# Nanobody swaps against a Panagrolaimus tautomerase-like protein

The target is the tautomerase cis-CaaD-like domain-containing protein from Panagrolaimus sp. ES5.

Target sequence, possibly one domain of the protein: MPFHRFYHSPGQFSKEDKQKLSEAITQLYIEAANLPAFYVVVQFIPIEENNFMVGSKSTNNFVRISIQHIARGFESYEQSKGFFKKYESILEPFIKDRGLDWEVEIEQIDRNLCHENGLSLPPSGSDAEKEWVRLNKAVPY

Starting nanobody binder, numbered sequentially along the chain: QVQLQESGGGLVQAGGSLRLSCAASGNIVSIRFNGWYRQAPGKEREFVAAIFRDGSTTYADSVKGRFTISRDNAKNTVYLQMNSLKPEDTAVYYCASRKLGYWGQGTQVTVSS

This is the structural model for those sequences.
Amino acid sequence: MPFHRFYHSPGQFSKEDKQKLSEAITQLYIEAANLPAFYVVVQFIPIEENNFMVGSKSTNNFVRISIQHIARGFESYEQSKGFFKKYESILEPFIKDRGLDWEVEIEQIDRNLCHENGLSLPPSGSDAEKEWVRLNKAVPY
Amino acid sequence: QVQLQESGGGLVQAGGSLRLSCAASGNIVSIRFNGWYRQAPGKEREFVAAIFRDGSTTYADSVKGRFTISRDNAKNTVYLQMNSLKPEDTAVYYCASRKLGYWGQGTQVTVSS
């Protein structure tokens, strides 16, 4: 349910880069919110240069990152700034240090409009959520 | 504006080597991403290799260990050293610049068995 889509040029991320990014992003949510690991979905979508425009110009040096968060909003503006700081430090060796530009945005969606394997999400901090963490799997509750 | 010109293609026997060059007008050190792509007849263009501003590199799985991308900033040139060539490597090879999404005209590589 934390859903991270990386829209990028072909070849910007190696197989190893993708694995490292996915691991670091998953760990971020485990440490911050003790979510089941399987909630964290990371996708890498290569976009051919002629299909990727920034300021009306084709580019192969821009990474557009869309994040969907479900059921866990930020409690304050300061909390959101802390998230971006941690998140963009994860990105740094793969994006900033390589001289690429990027944009990250976060969309929050209604937890009542998200299912895992046909099941509604258990309340945050509930015994059902803890069981889903332990099993790393959606089970009836 | 960056202008790119590929060279170094040719006919080579399987197991052989070629070195492709991509000469760029302008300051290649400021180019954030340089990539090599290839296209065989009737196939989609595919990624081959890239080199970033910090000198790090990425490779397609099909060429990893056989091809090496490098950059000479004094000559404004990016190279692709292709070793242990296979017939499957036969294609037109293109270099790309990050500044404009600019493609060169390509250089033909033909690997015979």

All structures and binding effects here are computed estimates that only experiments could confirm.

1. Do the swaps p.Arg53Lys and p.Leu100Asn make the starting design a weaker binder? Not weaker; it is predicted to be stronger, in fact. In the binder's CDR2, Arg53 rests against target Gly99. Lys53 keeps that contact and adds a backbone-to-backbone hydrogen bond with target Arg98, perhaps because a slimmer side chain lets the loop settle closer. In CDR3, binder Leu100 only grazes target Glu49 and Ser58, and the polar Asn100 brushes these and Lys57. Neither swap is tested alone, and both carry forward into the current lead.

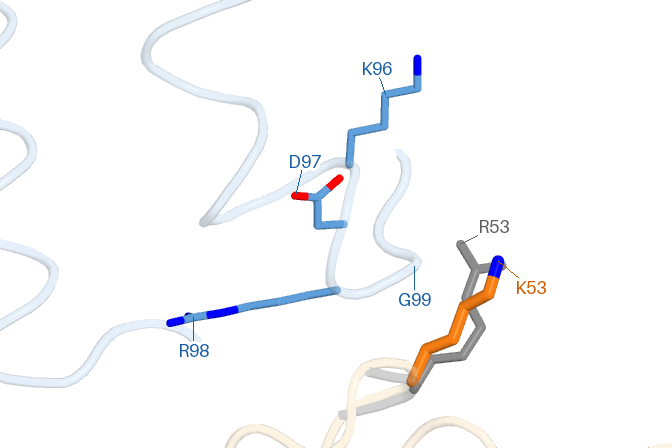
The p.Arg53Lys swap near target Asp97, Arg98 and Gly99, with the old side chain gray, the new one orange and target residues blue. Throughout, dashed lines are the polar contacts of just the one model drawn; some don't hold up in repeat predictions, and the text doesn't count them.

2. Do p.Ala50Ser, p.Thr58Ser and p.Ser97Thr make the binder stick better to the target? No, predicted binding is far worse than the current lead's, and no reliable pose emerges. Beforehand, the binder's CDR2 residue Thr58 hydrogen-bonds to the backbone of target Gly11 and leans on Ser14. Serine retains the hydroxyl but lacks the methyl group that may hold it in position. Binder Ala50 and Ser97 only skim target Gly11 and Asn60, respectively. Any of the three swaps could be responsible, and none is kept.

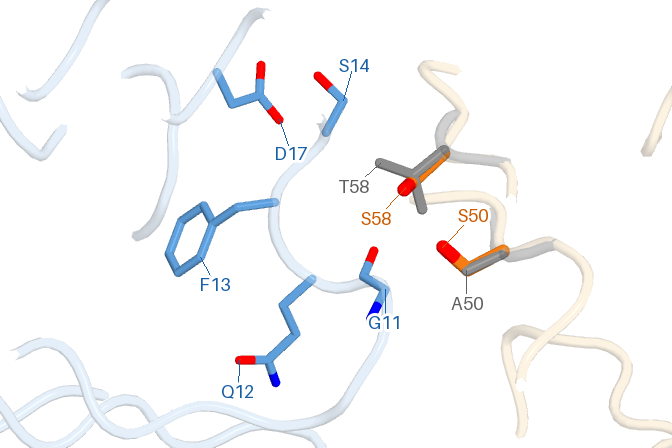
The p.Thr58Ser and p.Ala50Ser swaps, laid onto the earlier design's pose, near target Gly11, Gln12 and Ser14.

3. Does pairing p.Phe52Met with p.Thr58Val help or hurt? It hurts predicted binding badly, leaving no trustworthy placement on the target. In the current lead, Phe52 of CDR2 nestles against target Gln12, Arg98 and Leu100. Methionine is also hydrophobic, but offers a flexible chain in place of a flat ring. Valine copies the shape of binder Thr58 without the hydroxyl for bonding to target Gly11. Either loss could matter, and the pair is dropped.

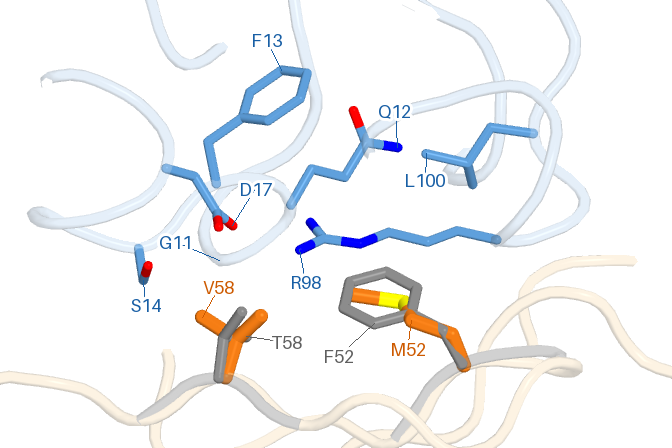
The p.Phe52Met and p.Thr58Val swaps, overlaid on the earlier pose, with target Gly11, Gln12, Ser14, Arg98 and Leu100.

4. Are p.Phe33Leu, p.Phe52Gln and p.Ser97Ile likely to make the binder stickier? No, it is predicted to be far less sticky, and its position becomes uncertain. The binder's CDR1 residue Phe33 lies against target Asn60, which binder Ser97 also just reaches. The swaps shrink the first side chain and enlarge the second, while polar glutamine replaces the ring beside target Leu100. That lost ring is a plausible cause, though the trial cannot separate the three. The current lead stands.

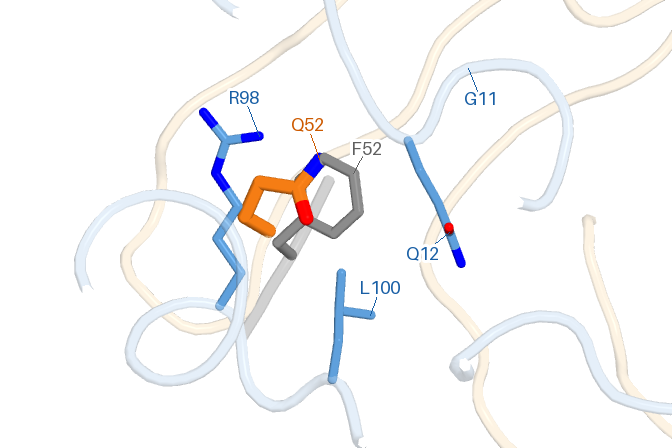
The p.Phe52Gln swap, placed on the earlier pose, beside target Gly11, Gln12, Arg98 and Leu100.

5. How does p.Phe52Tyr alone change binding? It sharply erodes predicted binding, and no dependable complex forms in the model. Tyrosine preserves the binder's ring and adds only a hydroxyl. The space among target Gln12, Arg98 and Leu100 may be too tight for that group, or may bury it without a hydrogen-bond partner. Being aromatic is apparently not enough, so Phe52 stays.

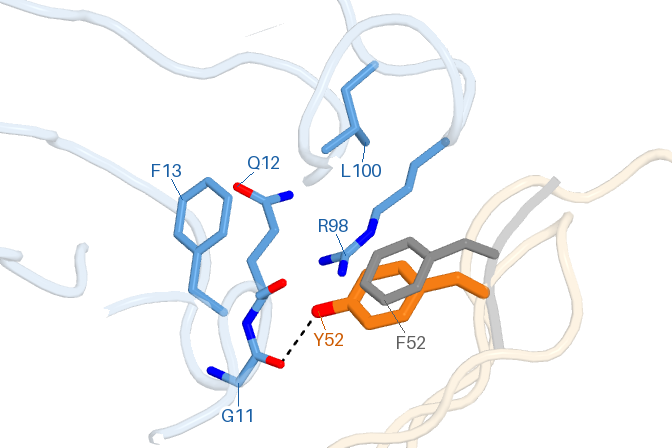
The p.Phe52Tyr swap among target Gly11, Gln12, Phe13, Arg98 and Leu100.

6. Does p.Asp54Gly make this a weaker binder? Yes, far weaker by prediction, with no convincing pose. In the current lead, Asp54 of CDR2 sits against Asp97 and Arg98 in a target helix. Glycine removes the side chain and makes the backbone more flexible, so it probably gives up that packing and may loosen the loop carrying binder Phe52. The swap is discarded.

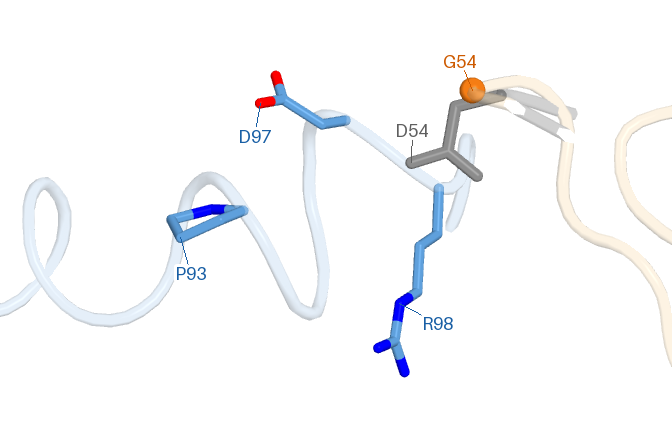
The p.Asp54Gly swap next to target Pro93, Asp97 and Arg98.

7. Does p.Asp54Pro make the binder stick better? No, computed binding is much worse, and the binder cannot be placed with confidence. Proline restricts the backbone, removes its amide hydrogen and offers no polar group to target Asp97 and Arg98. Since both a flexible and a rigid replacement fare poorly, something about the aspartate side chain itself probably matters. The current lead is unchanged.

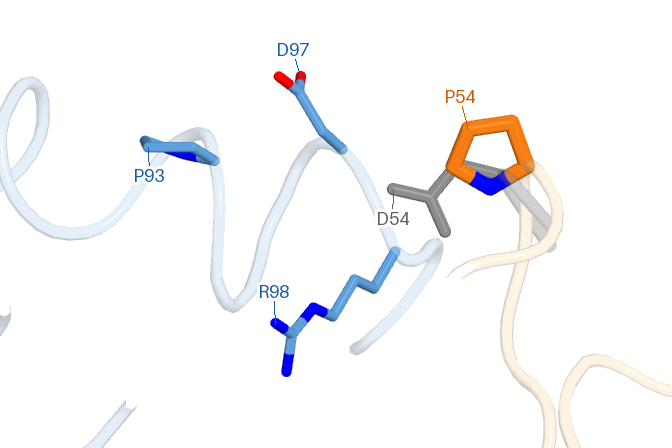
The p.Asp54Pro swap with target Pro93, Asp97 and Arg98.

8. Does combining p.Phe33Tyr with p.Thr58Lys help or hurt? It hurts greatly in the prediction, which yields no settled pose. Tyrosine adds a hydroxyl to the binder ring that meets target Asn60. Lysine puts a long, charged chain where the compact binder Thr58 bonds to target Gly11, and it is unlikely to reproduce that short-range link. The two effects cannot be told apart, and neither swap is retained.

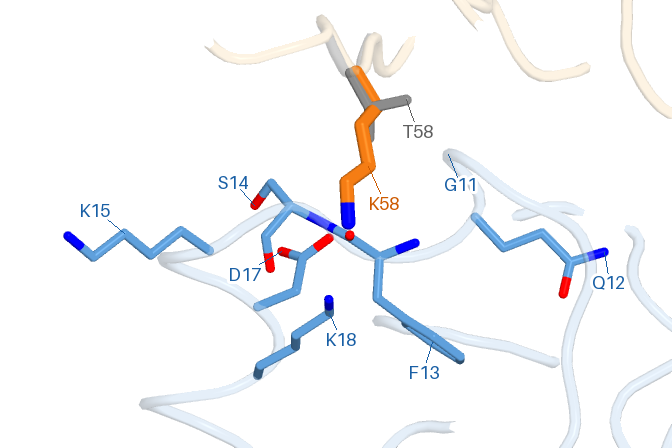
The p.Thr58Lys swap, superposed on the earlier pose, near target Gly11, Ser14, Lys15 and Asp17.

9. Are p.Asp54Ser and p.Gly101Ser likely to make the binder stickier? No, it is expected to be much less sticky, and the modelled docking is unreliable. Serine is polar but shorter than binder Asp54, so it may fall short of target Asp97 and Arg98. In CDR3, binder Gly101 hydrogen-bonds through its backbone to target Glu49, an arrangement that a side chain could disturb. The earlier results at binder position 54 cast suspicion there, without proof. Both swaps are set aside.

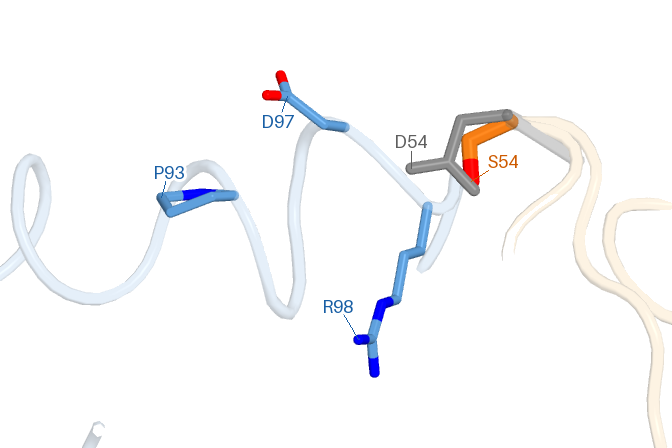
The p.Asp54Ser swap, laid onto the earlier pose, beside target Pro93, Asp97 and Arg98.

10. What do p.Phe52Tyr and p.Lys99Arg together do to binding? They erode predicted binding severely, leaving no credible pose. Lys99, in the binder's CDR3, has no consistent target contact, and arginine preserves its charge. Tyrosine at the contact with target Gln12, Arg98 and Leu100 is enough to give this result in trial 5. Arginine evidently does not rescue it, and the current lead remains.

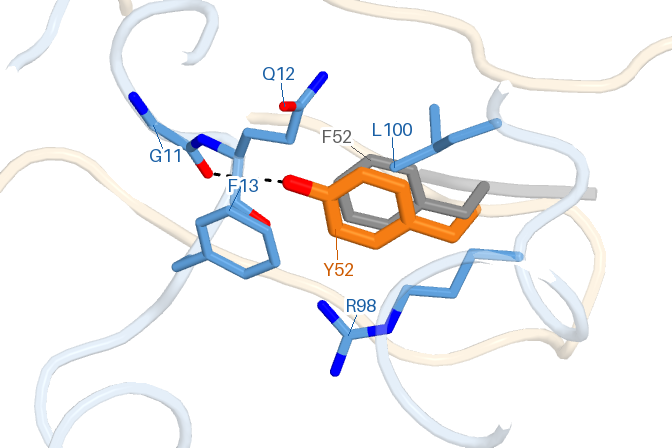
The p.Phe52Tyr swap in this variant, with target Gln12, Arg98 and Leu100.

11. Do p.Phe33Trp, p.Ala50Ile and p.Phe52Met make a weaker binder? Yes, the prediction is far weaker, with no well-defined placement. Tryptophan adds bulk where binder Phe33 meets target Asn60, and isoleucine does so where binder Ala50 grazes target Gly11. Methionine again removes the ring that lies against target Gln12, Arg98 and Leu100. Crowding, lost packing or both could be at work, and nothing carries forward.

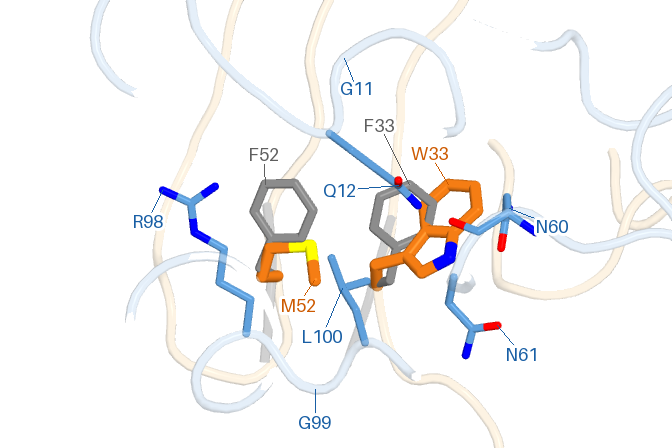
The p.Phe52Met and p.Phe33Trp swaps, overlaid on the earlier pose, with target Gln12, Asn60, Arg98 and Leu100.

12. Do p.Phe33Leu, p.Asp54Asn and p.Ser56Thr make the binder stick better? Yes, they improve predicted binding. Binder Asn54 keeps the packing against target Asp97 and Arg98. It has aspartate's shape without the charge, which may ease repulsion from target Asp97. However, binder Leu33 loses the contact that phenylalanine makes with target Asn60, and in CDR2 the hydrogen bond from Ser56 to target Arg98 fades to a light touch with Thr56. The contacts therefore do not explain the gain, and no single swap earns the credit. All three enter the current lead.

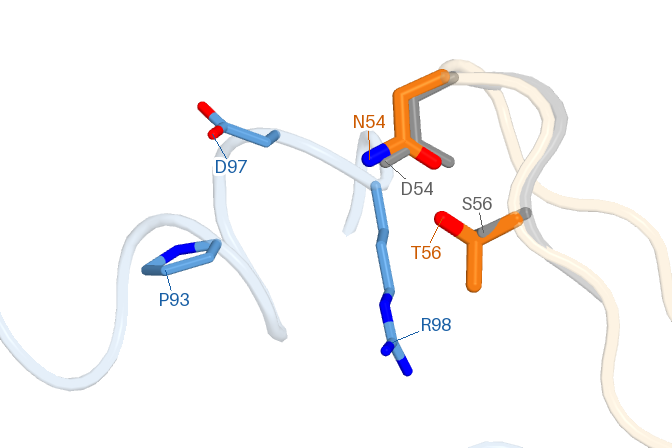
The p.Asp54Asn and p.Ser56Thr swaps near target Pro93, Asp97 and Arg98.

13. Does the combination of p.Phe52Glu, p.Arg98Lys and p.Gly101Thr help or hurt? It hurts predicted binding heavily, and no pose can be trusted. Glutamate might seem a partner for target Arg98, but it replaces the binder's ring with a charge beside hydrophobic target Leu100. The binder's own Arg98, in CDR3, contacts target Asn60 and Asn61 and hydrogen-bonds to the Asn60 backbone, which lysine may not manage. Threonine adds bulk where binder Gly101 now only brushes target Glu49. The cause is unresolved, and all three are dropped.

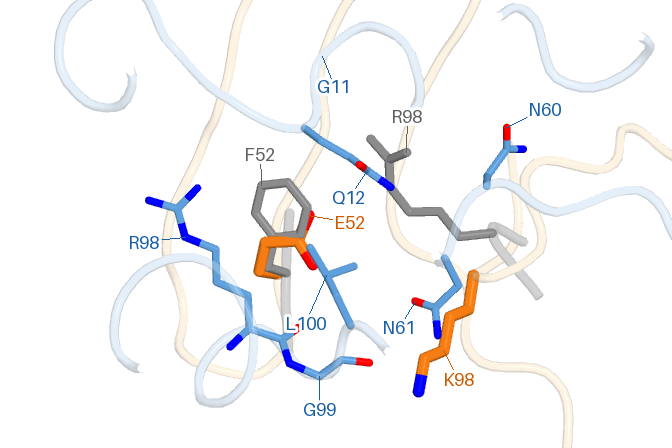
The binder's p.Arg98Lys and p.Phe52Glu swaps, placed on the earlier pose, with target Gln12, Asn60, Asn61, Arg98 and Leu100.

14. Is p.Gly101Ser alone likely to make the binder stickier? No, predicted binding is about unchanged. Binder Ser101 turns a glancing contact with target Glu49 into packing and a hydrogen bond, but that bond may merely replace one to water. This tolerance points toward the position 54 swap as the trouble in trial 9, although the surrounding sequence differs. The current lead keeps Gly101.

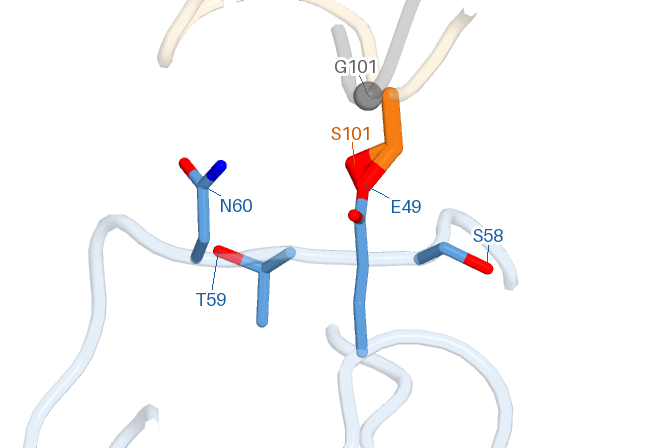
The p.Gly101Ser swap beside target Glu49, Ser58, Thr59 and Asn60.

15. How does p.Asn34Asp change binding? It boosts predicted binding greatly. Neither side chain at this CDR1 position makes a lasting target contact, so the effect appears indirect. Binder Arg98 gains a hydrogen bond to the backbone of target Pro10, and binder Lys99 now rests against target Asn61. The new negative charge may help orient these positive CDR3 residues, though that is an inference. The swap joins the current lead.

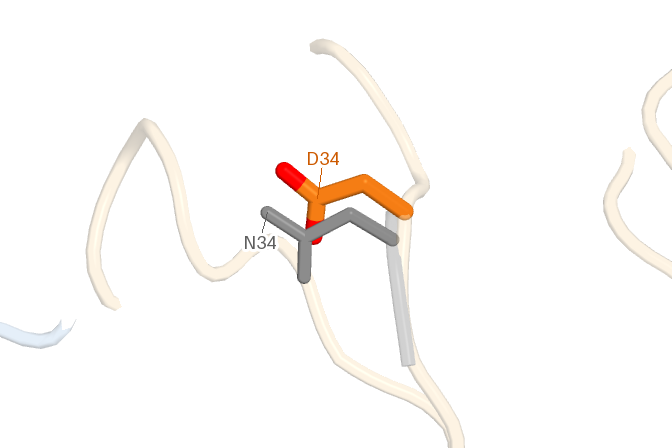
The p.Asn34Asp swap, with no target residue close enough to be drawn.

16. Do p.Asn54Asp and p.Thr58Gly make this a weaker binder? Yes, it is predicted to be far weaker. Binder Asp54 still meets target Asp97 and Arg98, but Gly58 loses threonine's hydrogen bond to target Gly11 and hardly reaches it. Binder Arg98 shifts its hydrogen bond from the backbone of target Pro10 to that of Asn60, and binder Tyr37 also bonds to target Asn60. These new bonds seemingly cannot offset a looser hold on the target's Pro10 and Gly11 loop, though the restored charge may contribute too. Neither swap is kept.

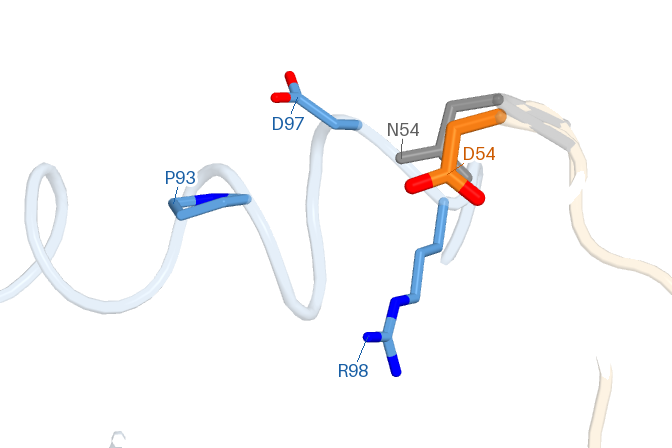
The p.Asn54Asp swap next to target Pro93, Asp97 and Arg98.

17. Do p.Arg32Leu, p.Phe52Leu and p.Lys53Arg make the binder stick better? No, they make computed binding much worse, with no reliable pose. The binder's CDR1 residue Arg32 only skims target Asn61, Arg98 and Gly99, and leucine removes its charge. Leucine at binder position 52 is hydrophobic but lacks the flat ring. Arginine replaces binder Lys53, which packs against target Arg98 and Gly99 and shares a backbone hydrogen bond with the former. The ring is again a suspect, without being isolated, and the current lead holds.

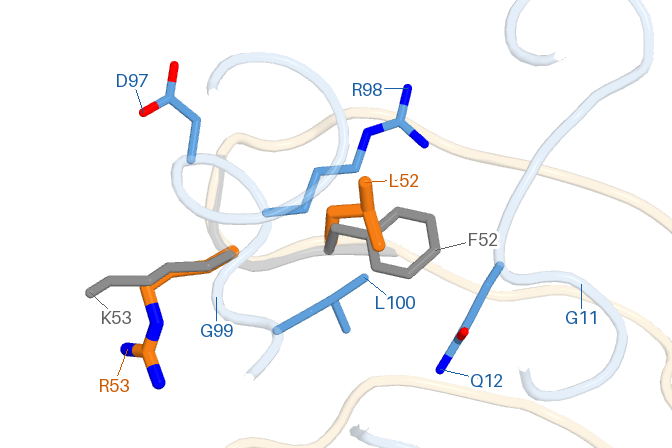
The p.Phe52Leu and p.Lys53Arg swaps, laid onto the earlier pose, with target Gln12, Arg98, Gly99 and Leu100.

The best design overall comes from trial 15 and carries p.Phe33Leu, p.Asn34Asp, p.Arg53Lys, p.Asp54Asn, p.Ser56Thr and p.Leu100Asn. It is predicted to bind far better than the starting design, with a confidently modelled interface.

Final sequence: QVQLQESGGGLVQAGGSLRLSCAASGNIVSIRLDGWYRQAPGKEREFVAAIFKNGTTTYADSVKGRFTISRDNAKNTVYLQMNSLKPEDTAVYYCASRKNGYWGQGTQVTVSS

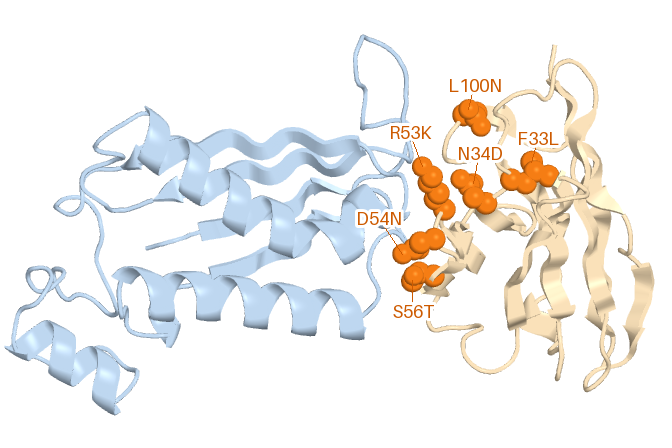
The whole final complex, with the target pale blue, the binder pale orange and side chains that differ from the start as orange spheres.

Against this target, the predictions favor a closely fitted CDR2: Phe52 against target Gln12, Arg98 and Leu100, Lys53 along target Arg98 and Gly99, an asparagine-sized polar side chain at position 54 against target Asp97 and Arg98, and Thr58 bonding to the backbone of target Gly11. They also favor an acidic binder residue 34, with the basic CDR3 residues Arg98 and Lys99 reaching target Pro10, Asn60 and Asn61. The binder's framework completes the modelled interface, with Phe47 on target Pro10 and Gly11, Trp103 on target Glu49, and Lys64 in a salt bridge with target Glu16, although no trial tests these positions.

The predictions most clearly disfavor tyrosine at binder position 52 and glycine or proline at 54. Every other variant that replaces Phe52 or Thr58 also fares far worse, though always with accompanying swaps. An extra hydrogen bond from binder position 101 brings no clear predicted benefit.